# Designing a nanobody against a Rib/alpha-like domain

The target is a Rib/alpha-like domain-containing protein from Bacilli, and the sequence used may represent a single domain of it.

Target sequence: TPNVEDETVDFGGKVDLTDNVTNLGDLPSGTTVTDVTKTPIDTTQPGDYTGTIEVTYPDGSKETIDVPVHVVDNR

Starting nanobody: QVQLVESGGGLVQAGGSLRLSCAASGFTIDYSVVHWYRQAPGKEREWVAAINVLYGTIHYADSVKGRFTISRDNAKNTVYLQMNSLKPEDTAVYYCNVDDAEYGSPSADYWGQGTQVTVSA

Structure prediction before any mutation:
């Protein structure tokens, strides 16, 4: 089971959700993570949002996981 | 090759106006947040304004609200900063910055070389 941490993003910064799976090394070899968030997050609007990642396992099976995203006003 | 080039700086008397340009090449600004910063001698770099080009969301520092206007022309791949009612305190090198260039190096910050704005009393 993937462990996923919240993403915190600076004002106007880039959202990178693919490195938020903290136990990737414990998952089967060949497991990949893709950002599949439907609506891009506007990081110029501080607040809390939901991103989405898709975890693809070597056998082709997939699951989607919601990732909390916190945009901070630290300009 | 990703590049940002500022232009439009110069010497102007207090109360005057200048328009700065930030021309981008090697990527399209359509999905970027473009920031303007400035740095006066002996001071820390100060955030001035930003536009999320995709959504059209615009923000200004309190010190420039009502005097500066940020805009863009996507066809020219350029962001502008219209600076009106300039004060000597606005004297600085102005930089544009993109933290989310479309490809090549998605986590890389991109900065222009800056354009000098000098406002005489």
């Amino acid at each position: 089971t993937p462990n996923v941490e919240d993403e915190t993003v600076d004002f106007g910064g880039k959202v990178d959700l693919t490195d938020n799976v903290t136990n990737l090394g414990d998952l089967p070899s060949g497991t990949t993570v893709t950002d599949v968030t439907k609506t891009p997050i506007d990081t110029t609007q501080p607040g809390d949002y939901t991103g989405t990642i898709e975890v693809t396992y070597p056998d082709g099976s997939k699951e989607t996981i919601d990732v909390p995203v916190h945009v901070v006003d630290n300009r | 090759q990703v590049q940002l080039v500022e232009s439009g700086g110069g010497l102007v008397q207090a109360g005057g106006s200048l328009r700065l340009s930030c021309a981008a090449s090697g990527f399209t600004i359509d999905y970027s947040v473009v920031h303007w910063y400035r740095q006066a001698p002996g001071k820390e770099r100060e955030w001035v304004a930003a536009i999320n080009v995709l959504y059209g969301t615009i923000h200004y520092a309190d010190s420039v609200k009502g005097r500066f206007t940020i805009s863009r022309d996507n066809a020219k791949n350029t962001v502008y900063l219209q600076m009106n009612s300039l004060k000597p305190e606005d004297t600085a090198v102005y930089y544009c910055n993109v933290d989310d260039a479309e490809y090549g190096s998605p986590s890389a910050d991109y900065w222009g070389q800056g354009t000098q704005v000098t406002v005489s009393a």

The site lies mainly on target loops, around Phe11 to Lys14 and Pro40 to Gln45, together with Arg75. The starting nanobody meets it with all three CDRs and framework Trp47. Residues are numbered sequentially along each chain, rather than by an antibody convention, and all mutations are in the binder.

The structures and binding outcomes described here are computed, not measured. Each trial is compared with the working design, the best one up to that point.

## T57S

The predicted affinity of the T57S variant comes out ahead of the starting design. In CDR2, Thr57 hydrogen-bonds to target Asp42 and packs against target Gln45; serine keeps only the bond. The hydroxyl seems to be the useful part, though the contacts do not explain the gain, especially as binder Asp99 and Glu102 now lie near acidic target residues. T57S is carried forward.

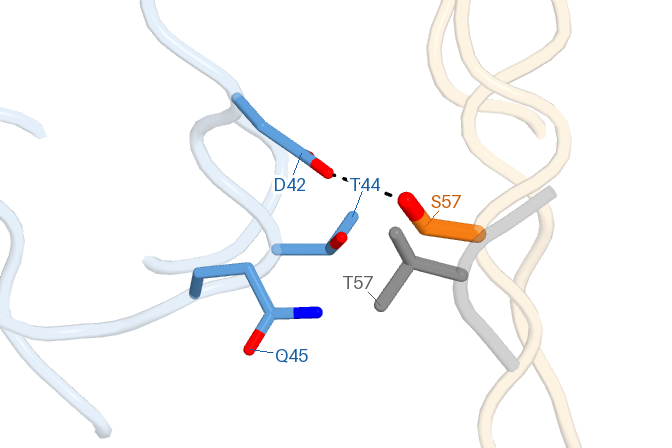
T57S beside target Asp42, Thr44 and Gln45, with the old side chain gray, the new one orange and target residues blue. Dashes in these pictures mark polar contacts in a single prediction; the text goes by what most predictions agree on, which may be fewer bonds.

## Y55K

With Y55K in place, predicted binding is far weaker than for the working design. Tyr55 in CDR2 rests against target Pro40 and Asp42 and hydrogen-bonds to the Pro40 backbone. The lysine variant has no reliable pose, suggesting that a positive charge near Asp42 cannot replace the ring and its hydroxyl.

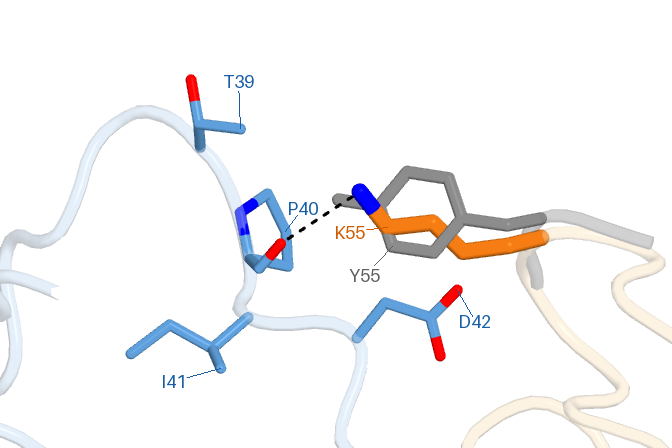
Y55K with target Thr39 through Asp42.

## N52I+Y55K

Binding under N52I+Y55K is predicted to be severely impaired. Asn52 in CDR2 packs against target Asp42 and hydrogen-bonds to it, a bond isoleucine's side chain cannot make. The variant cannot be placed with confidence, but Y55K does that alone, so the effect of N52I is unknown.

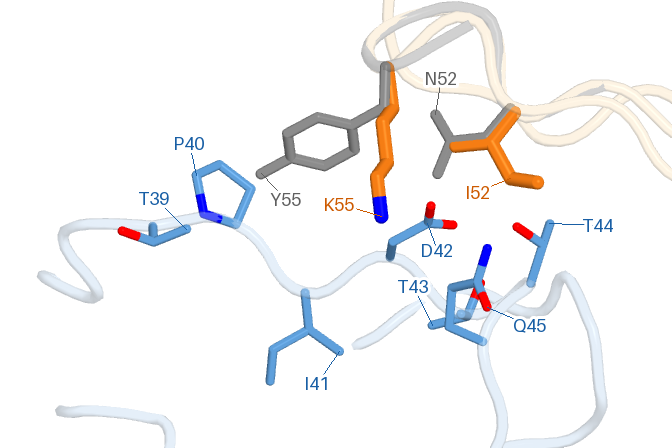
N52I+Y55K laid onto the earlier design's pose, with target Thr39 through Gln45.

## H35N

The H35N variant falls far behind the working design in predicted affinity. His35 in CDR1 lies against target Phe11, and with asparagine the pose becomes uncertain. A smaller amide probably offers the phenyl ring too little surface.

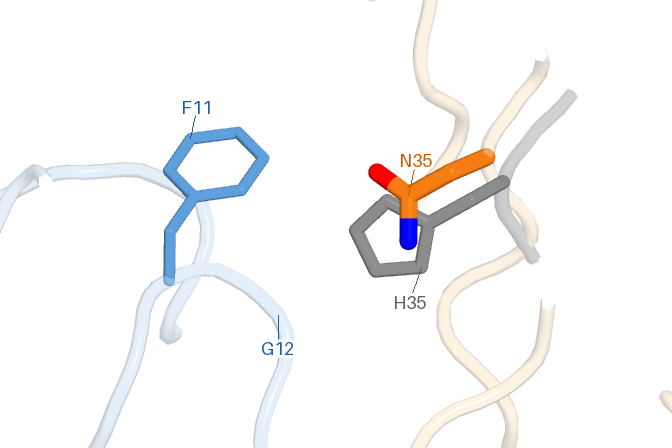
H35N with target Phe11 and Gly12.

## L54A

With L54A, modelled binding is much weaker. Leu54 in CDR2 touches target Pro40, and trimming it to a methyl group leaves no dependable pose. Lost hydrophobic contact may contribute, as may lost support for the binder's own loop.

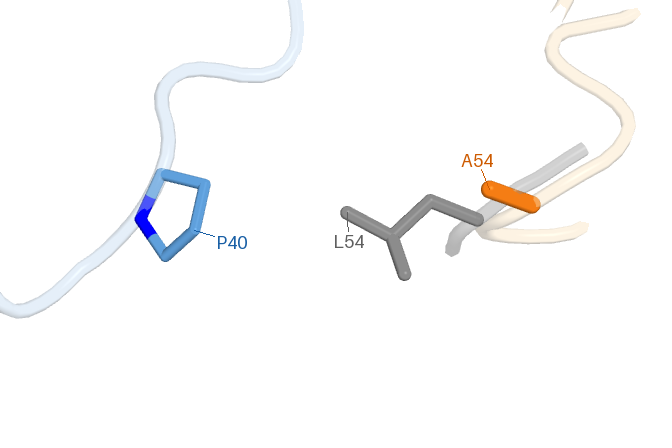
L54A with target Pro40.

## H35L+Y55K

Predicted binding under H35L+Y55K is badly impaired. These mutations remove the binder's rings facing target Phe11 and Pro40, and no convincing complex emerges. Leucine does not rescue Y55K, but its own effect is hidden.

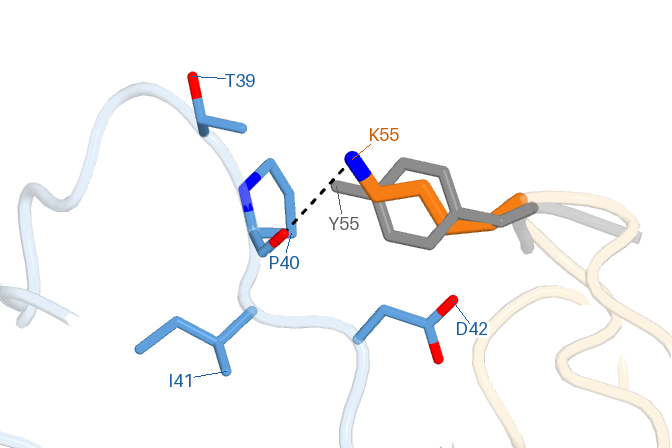
Y55K with target Thr39, Pro40, Ile41 and Asp42.

## D99Y+A101Q

The predicted affinity of D99Y+A101Q comes out ahead of the working design. In CDR3, Asp99 sits close to the like charge of target Asp10, whereas tyrosine lies across target Gly12, Gly13 and Lys14. Ala101 only grazes the target; glutamine hydrogen-bonds to its Gly13 backbone and packs against Lys14.

Glycines leave the backbone accessible, which plausibly suits both a flat ring and an amide, though neither mutation is isolated. Binder His35 and Asp100 also gain hydrogen bonds, to target Gly12 and Lys14 respectively. Binder Leu54 loses its Pro40 contact, so that contact may not fully explain the L54A result. Both mutations join the working design.

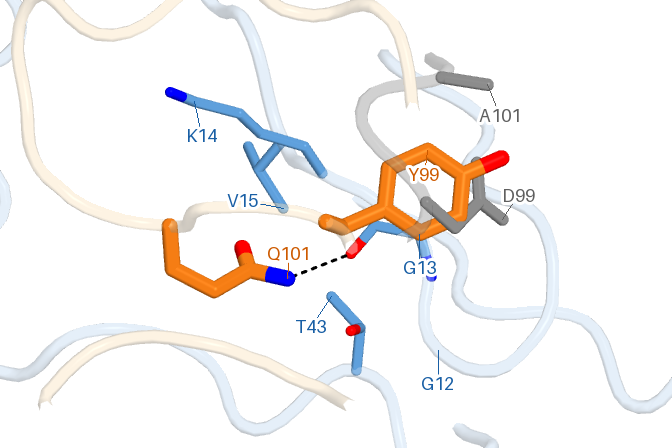
D99Y+A101Q, the old binder laid onto the new pose, with target Gly12 through Val15 and Thr43.

## A50F+Y103N

With A50F+Y103N in place, predicted binding is far weaker. Ala50 in CDR2 just reaches target Phe11, while Tyr103 in CDR3 hydrogen-bonds to the backbone of target Thr37. The variant has no trustworthy pose. Phenylalanine may crowd the interface, or the shorter asparagine may miss its partner.

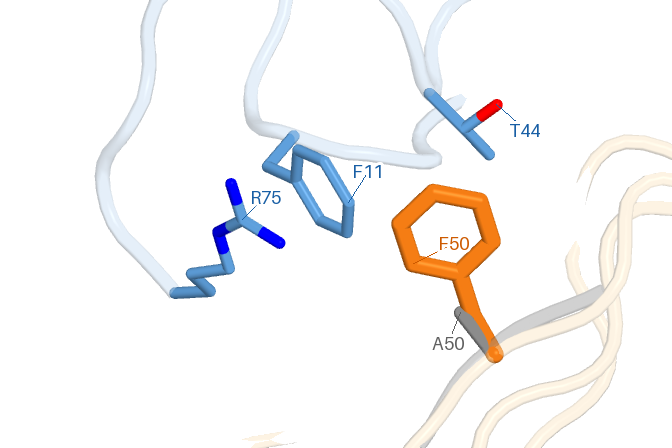
A50F laid onto the earlier design's pose, with target Phe11, Thr44 and Arg75.

## A50M+Q101D

Binding under A50M+Q101D is predicted to be greatly impaired, and the pose is unresolved. Methionine again adds bulk near target Phe11. Aspartate lacks the reach and donor group of Gln101, which bonds to the target's Gly13 backbone. Either change could be responsible.

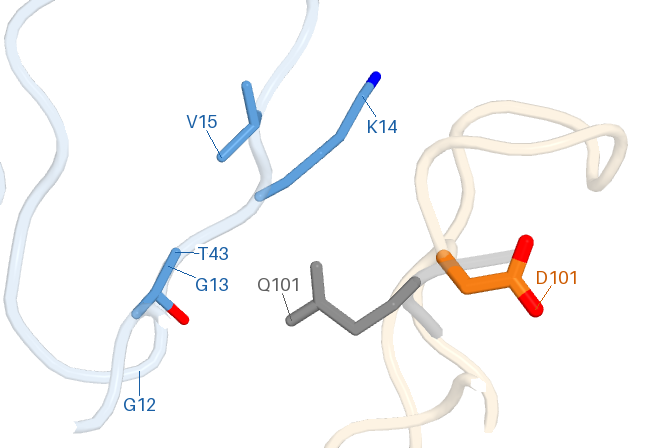
Q101D with target Gly12 through Val15 and Thr43.

## H59K+S107Y

In predicted affinity, H59K+S107Y comes out about even with the working design. His59 in CDR2 packs against target Phe11 and Thr44 and hydrogen-bonds to the latter. Lysine keeps the Phe11 contact and bonds to target Gln45 instead, but approaches the like charge of target Arg75. In CDR3, Ser107 bonds to target Asp16, while tyrosine packs against target Lys14 and Asp16. Gains and losses may cancel, and neither mutation is kept.

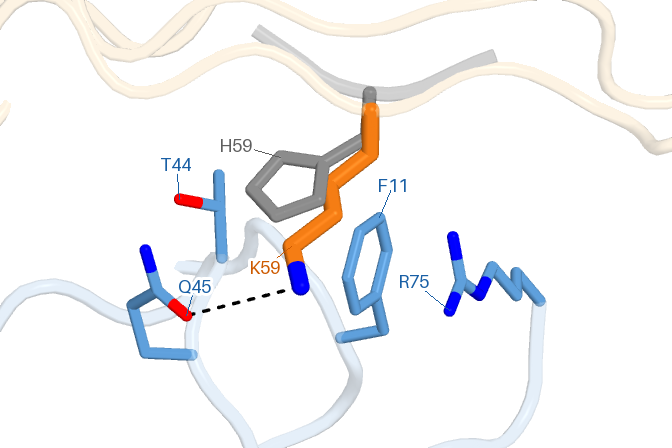
H59K with target Phe11, Thr44, Gln45 and Arg75.

## H35W

With H35W, modelled binding is much weaker and the placement unreliable. Binder His35 now packs against target Phe11 and Gly12 and hydrogen-bonds to the Gly12 backbone. Since both a smaller amide and a larger ring fare poorly, the position appears to need histidine's particular size and polar geometry.

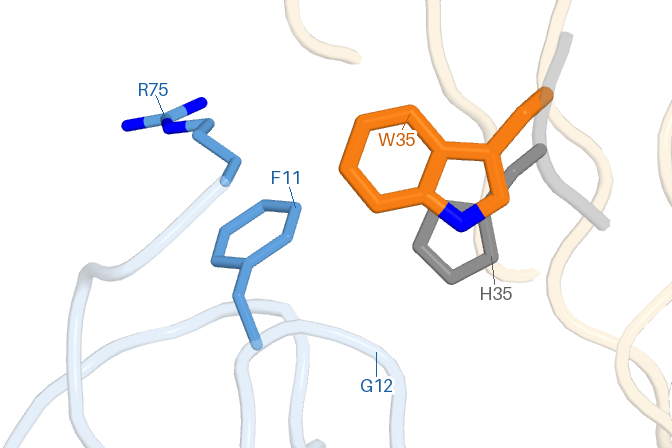
H35W with target Phe11, Gly12 and Arg75.

## E102R+Y103V

Predicted binding under E102R+Y103V is improved. Binder residue 102 keeps its backbone hydrogen bond to target Lys14, and the Tyr103 bond to target Thr37 gives way to valine packing against target Asp35. Binder Gln101 loses its packing on Lys14.

Arginine may suit this acidic target better than glutamate, although no new salt bridge appears and valine's share is unknown. The Thr37 bond is evidently dispensable here, which points tentatively to A50F in the earlier A50F+Y103N loss. Both new mutations are carried forward.

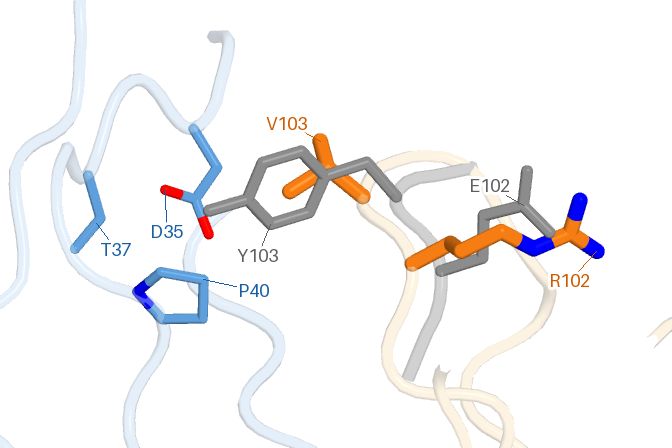
E102R+Y103V with target Asp35, Thr37 and Pro40.

## V33H

The V33H variant comes out far behind in predicted affinity. Val33 in CDR1 fits against target Gly12 and Thr44, bridging both main loops of the site. Histidine yields no settled pose, probably because it is too large or polar for that space.

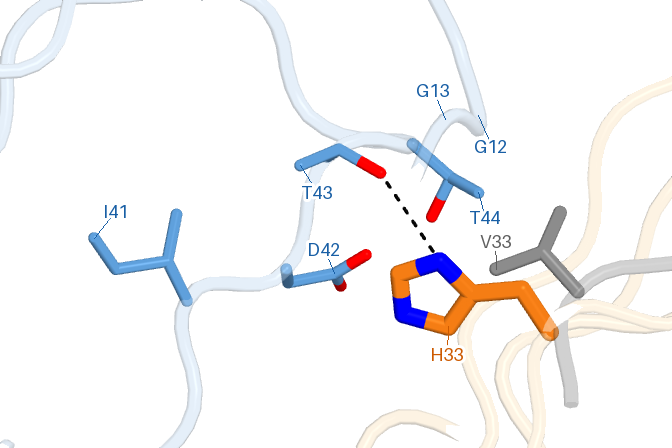
V33H with target Gly12, Gly13 and Ile41 through Thr44.

## V33A+N52E

With V33A+N52E, predicted binding is far weaker, and no credible pose remains. Alanine would reduce packing on target Gly12 and Thr44, while glutamate replaces a hydrogen-bond donor to target Asp42 with a like charge. Both are plausible causes.

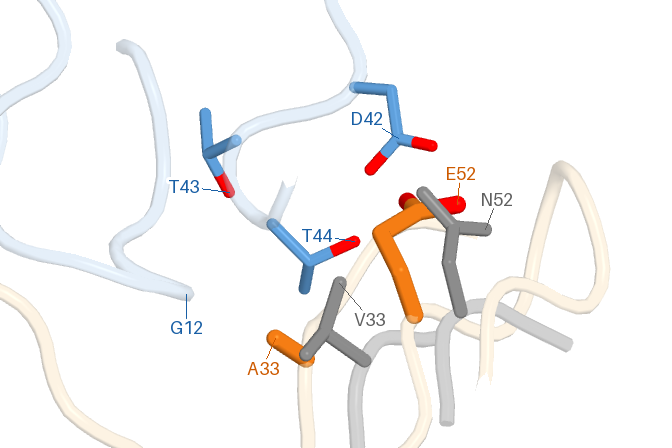
V33A+N52E with target Gly12, Asp42, Thr43 and Thr44.

## H59I+S107D

Binding under H59I+S107D is predicted to be impaired. Ile59 retains contact with target Phe11 but gives up histidine's packing and hydrogen bonding with Thr44. Asp107 still touches target Asp16, but brings a like charge in place of serine's hydrogen bond. Binder Pro106 also loses its backbone bond to target Lys14. The cost probably lies in these polar changes, though it cannot be apportioned.

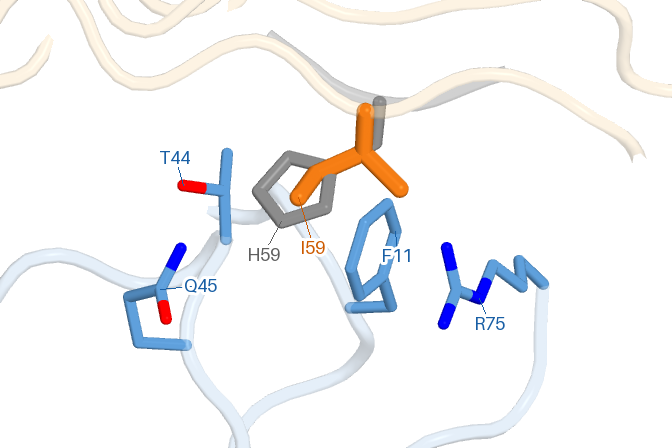
H59I with target Phe11, Thr44, Gln45 and Arg75.

## A50G+Y99F

The predicted affinity of A50G+Y99F trails the working design. Gly50 gives up alanine's light touch on target Phe11, while Phe99 covers target Gly12 to Lys14 as tyrosine does. The binder's Pro106 bond to Lys14 again disappears. Added flexibility or the missing hydroxyl may matter, but the contacts do not settle which.

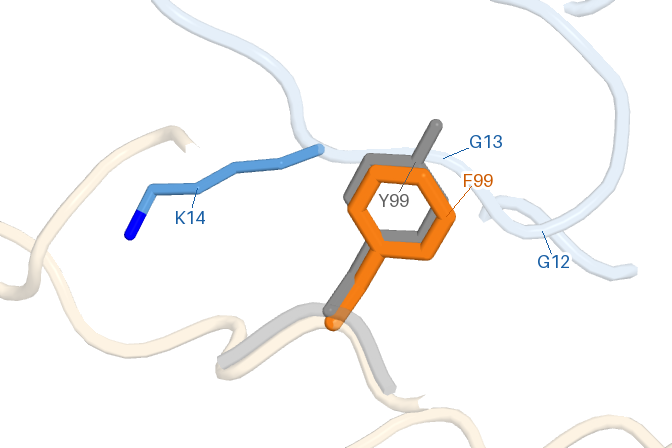
Y99F with target Gly12, Gly13 and Lys14.

## D100S+P106G

With D100S+P106G in place, modelled binding is weaker. Ser100 keeps aspartate's backbone bond to target Lys14, but residue 106 switches its backbone bond from Lys14 to target Asp16. CDR3 contacts rearrange: Val103 and Gly104 gain backbone bonds to Lys14 as Arg102 loses its own. Gln101 trades its bond to target Gly13 for packing on Lys14, and Val103 leaves target Asp35. Losing proline's rigidity may explain the shift, although D100S could contribute.

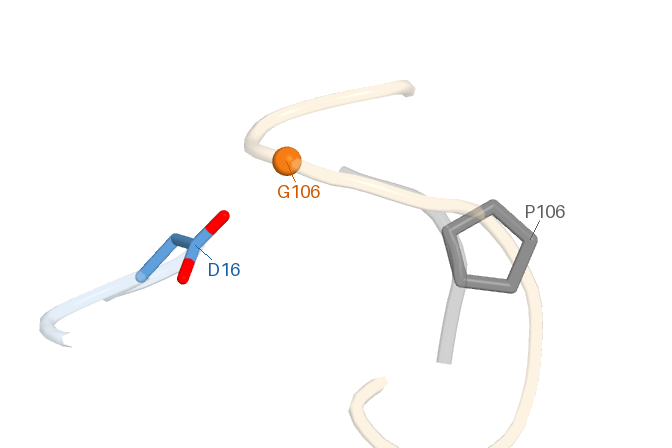
P106G, the old binder laid onto the new pose, with target Asp16.

## S57L

Predicted binding under S57L is impaired. Leucine loses serine's hydrogen bond to target Asp42 and only brushes Asp42, Thr44 and Gln45. Binder Tyr55 also stops packing against target Pro40. Together with T57S, this suggests a position suited to a hydroxyl with little bulk.

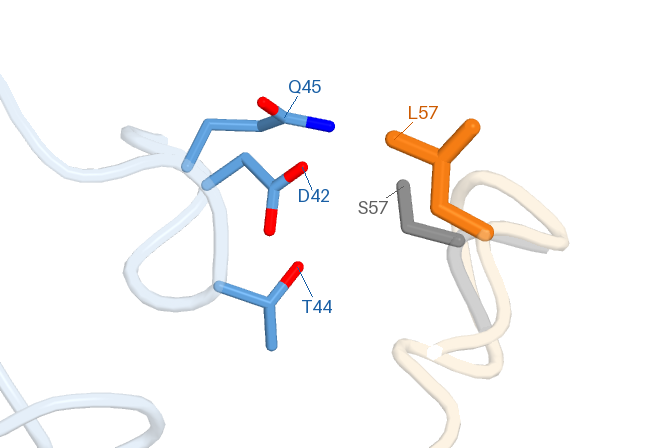
S57L with target Asp42, Thr44 and Gln45.

## The resulting design

The best design carries T57S+D99Y+A101Q+E102R+Y103V. It is predicted to bind far better than the start, with a confidently modelled interface.

Final nanobody: QVQLVESGGGLVQAGGSLRLSCAASGFTIDYSVVHWYRQAPGKEREWVAAINVLYGSIHYADSVKGRFTISRDNAKNTVYLQMNSLKPEDTAVYYCNVYDQRVGSPSADYWGQGTQVTVSA

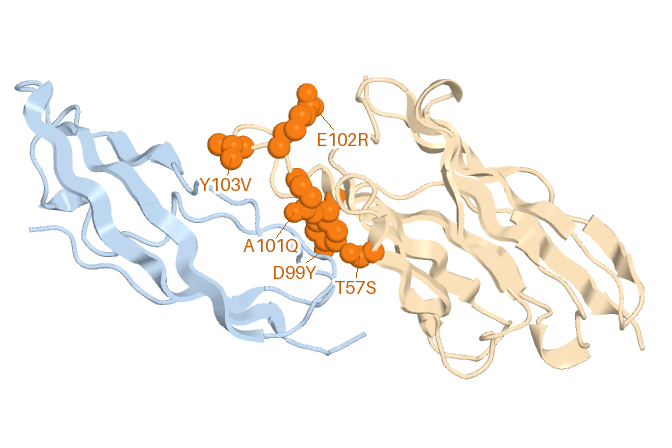
The whole final complex, target pale blue and binder pale orange, with side chains that differ from the start as orange spheres.

## What this target wants from a binder

Around target Phe11 and Gly12, the predictions favor a close fit: compact hydrophobic Val33, His35 with its backbone-directed hydrogen bond, and probably a small residue at binder position 50. Binder Trp47 packs against target Phe11 and Arg75 but is never varied. His59 links Phe11 to target Thr44, and lysine there is tolerated alongside S107Y.

At target Pro40 and Asp42, they favor the binder's aromatic Tyr55 and small neutral donors, Asn52 and Ser57. Leu54 is worth keeping even without a lasting direct contact.

Along target Gly12 to Asp16, they favor a ring at binder position 99, an amide at 101, and a CDR3 backbone that bonds to Lys14, probably helped by Pro106. Arg102 and Val103 are favored as a pair, and Ser107 supplies a hydroxyl for Asp16. The CDR3 preferences all rest on paired mutations and are less certain individually.

The predictions argue against added bulk at binder positions 33, 35, 57 and probably 50, against trimming His35 or Leu54, and against lysine at 55. More tentatively, they disfavor acidic side chains near target Asp10, Asp16 and Asp42.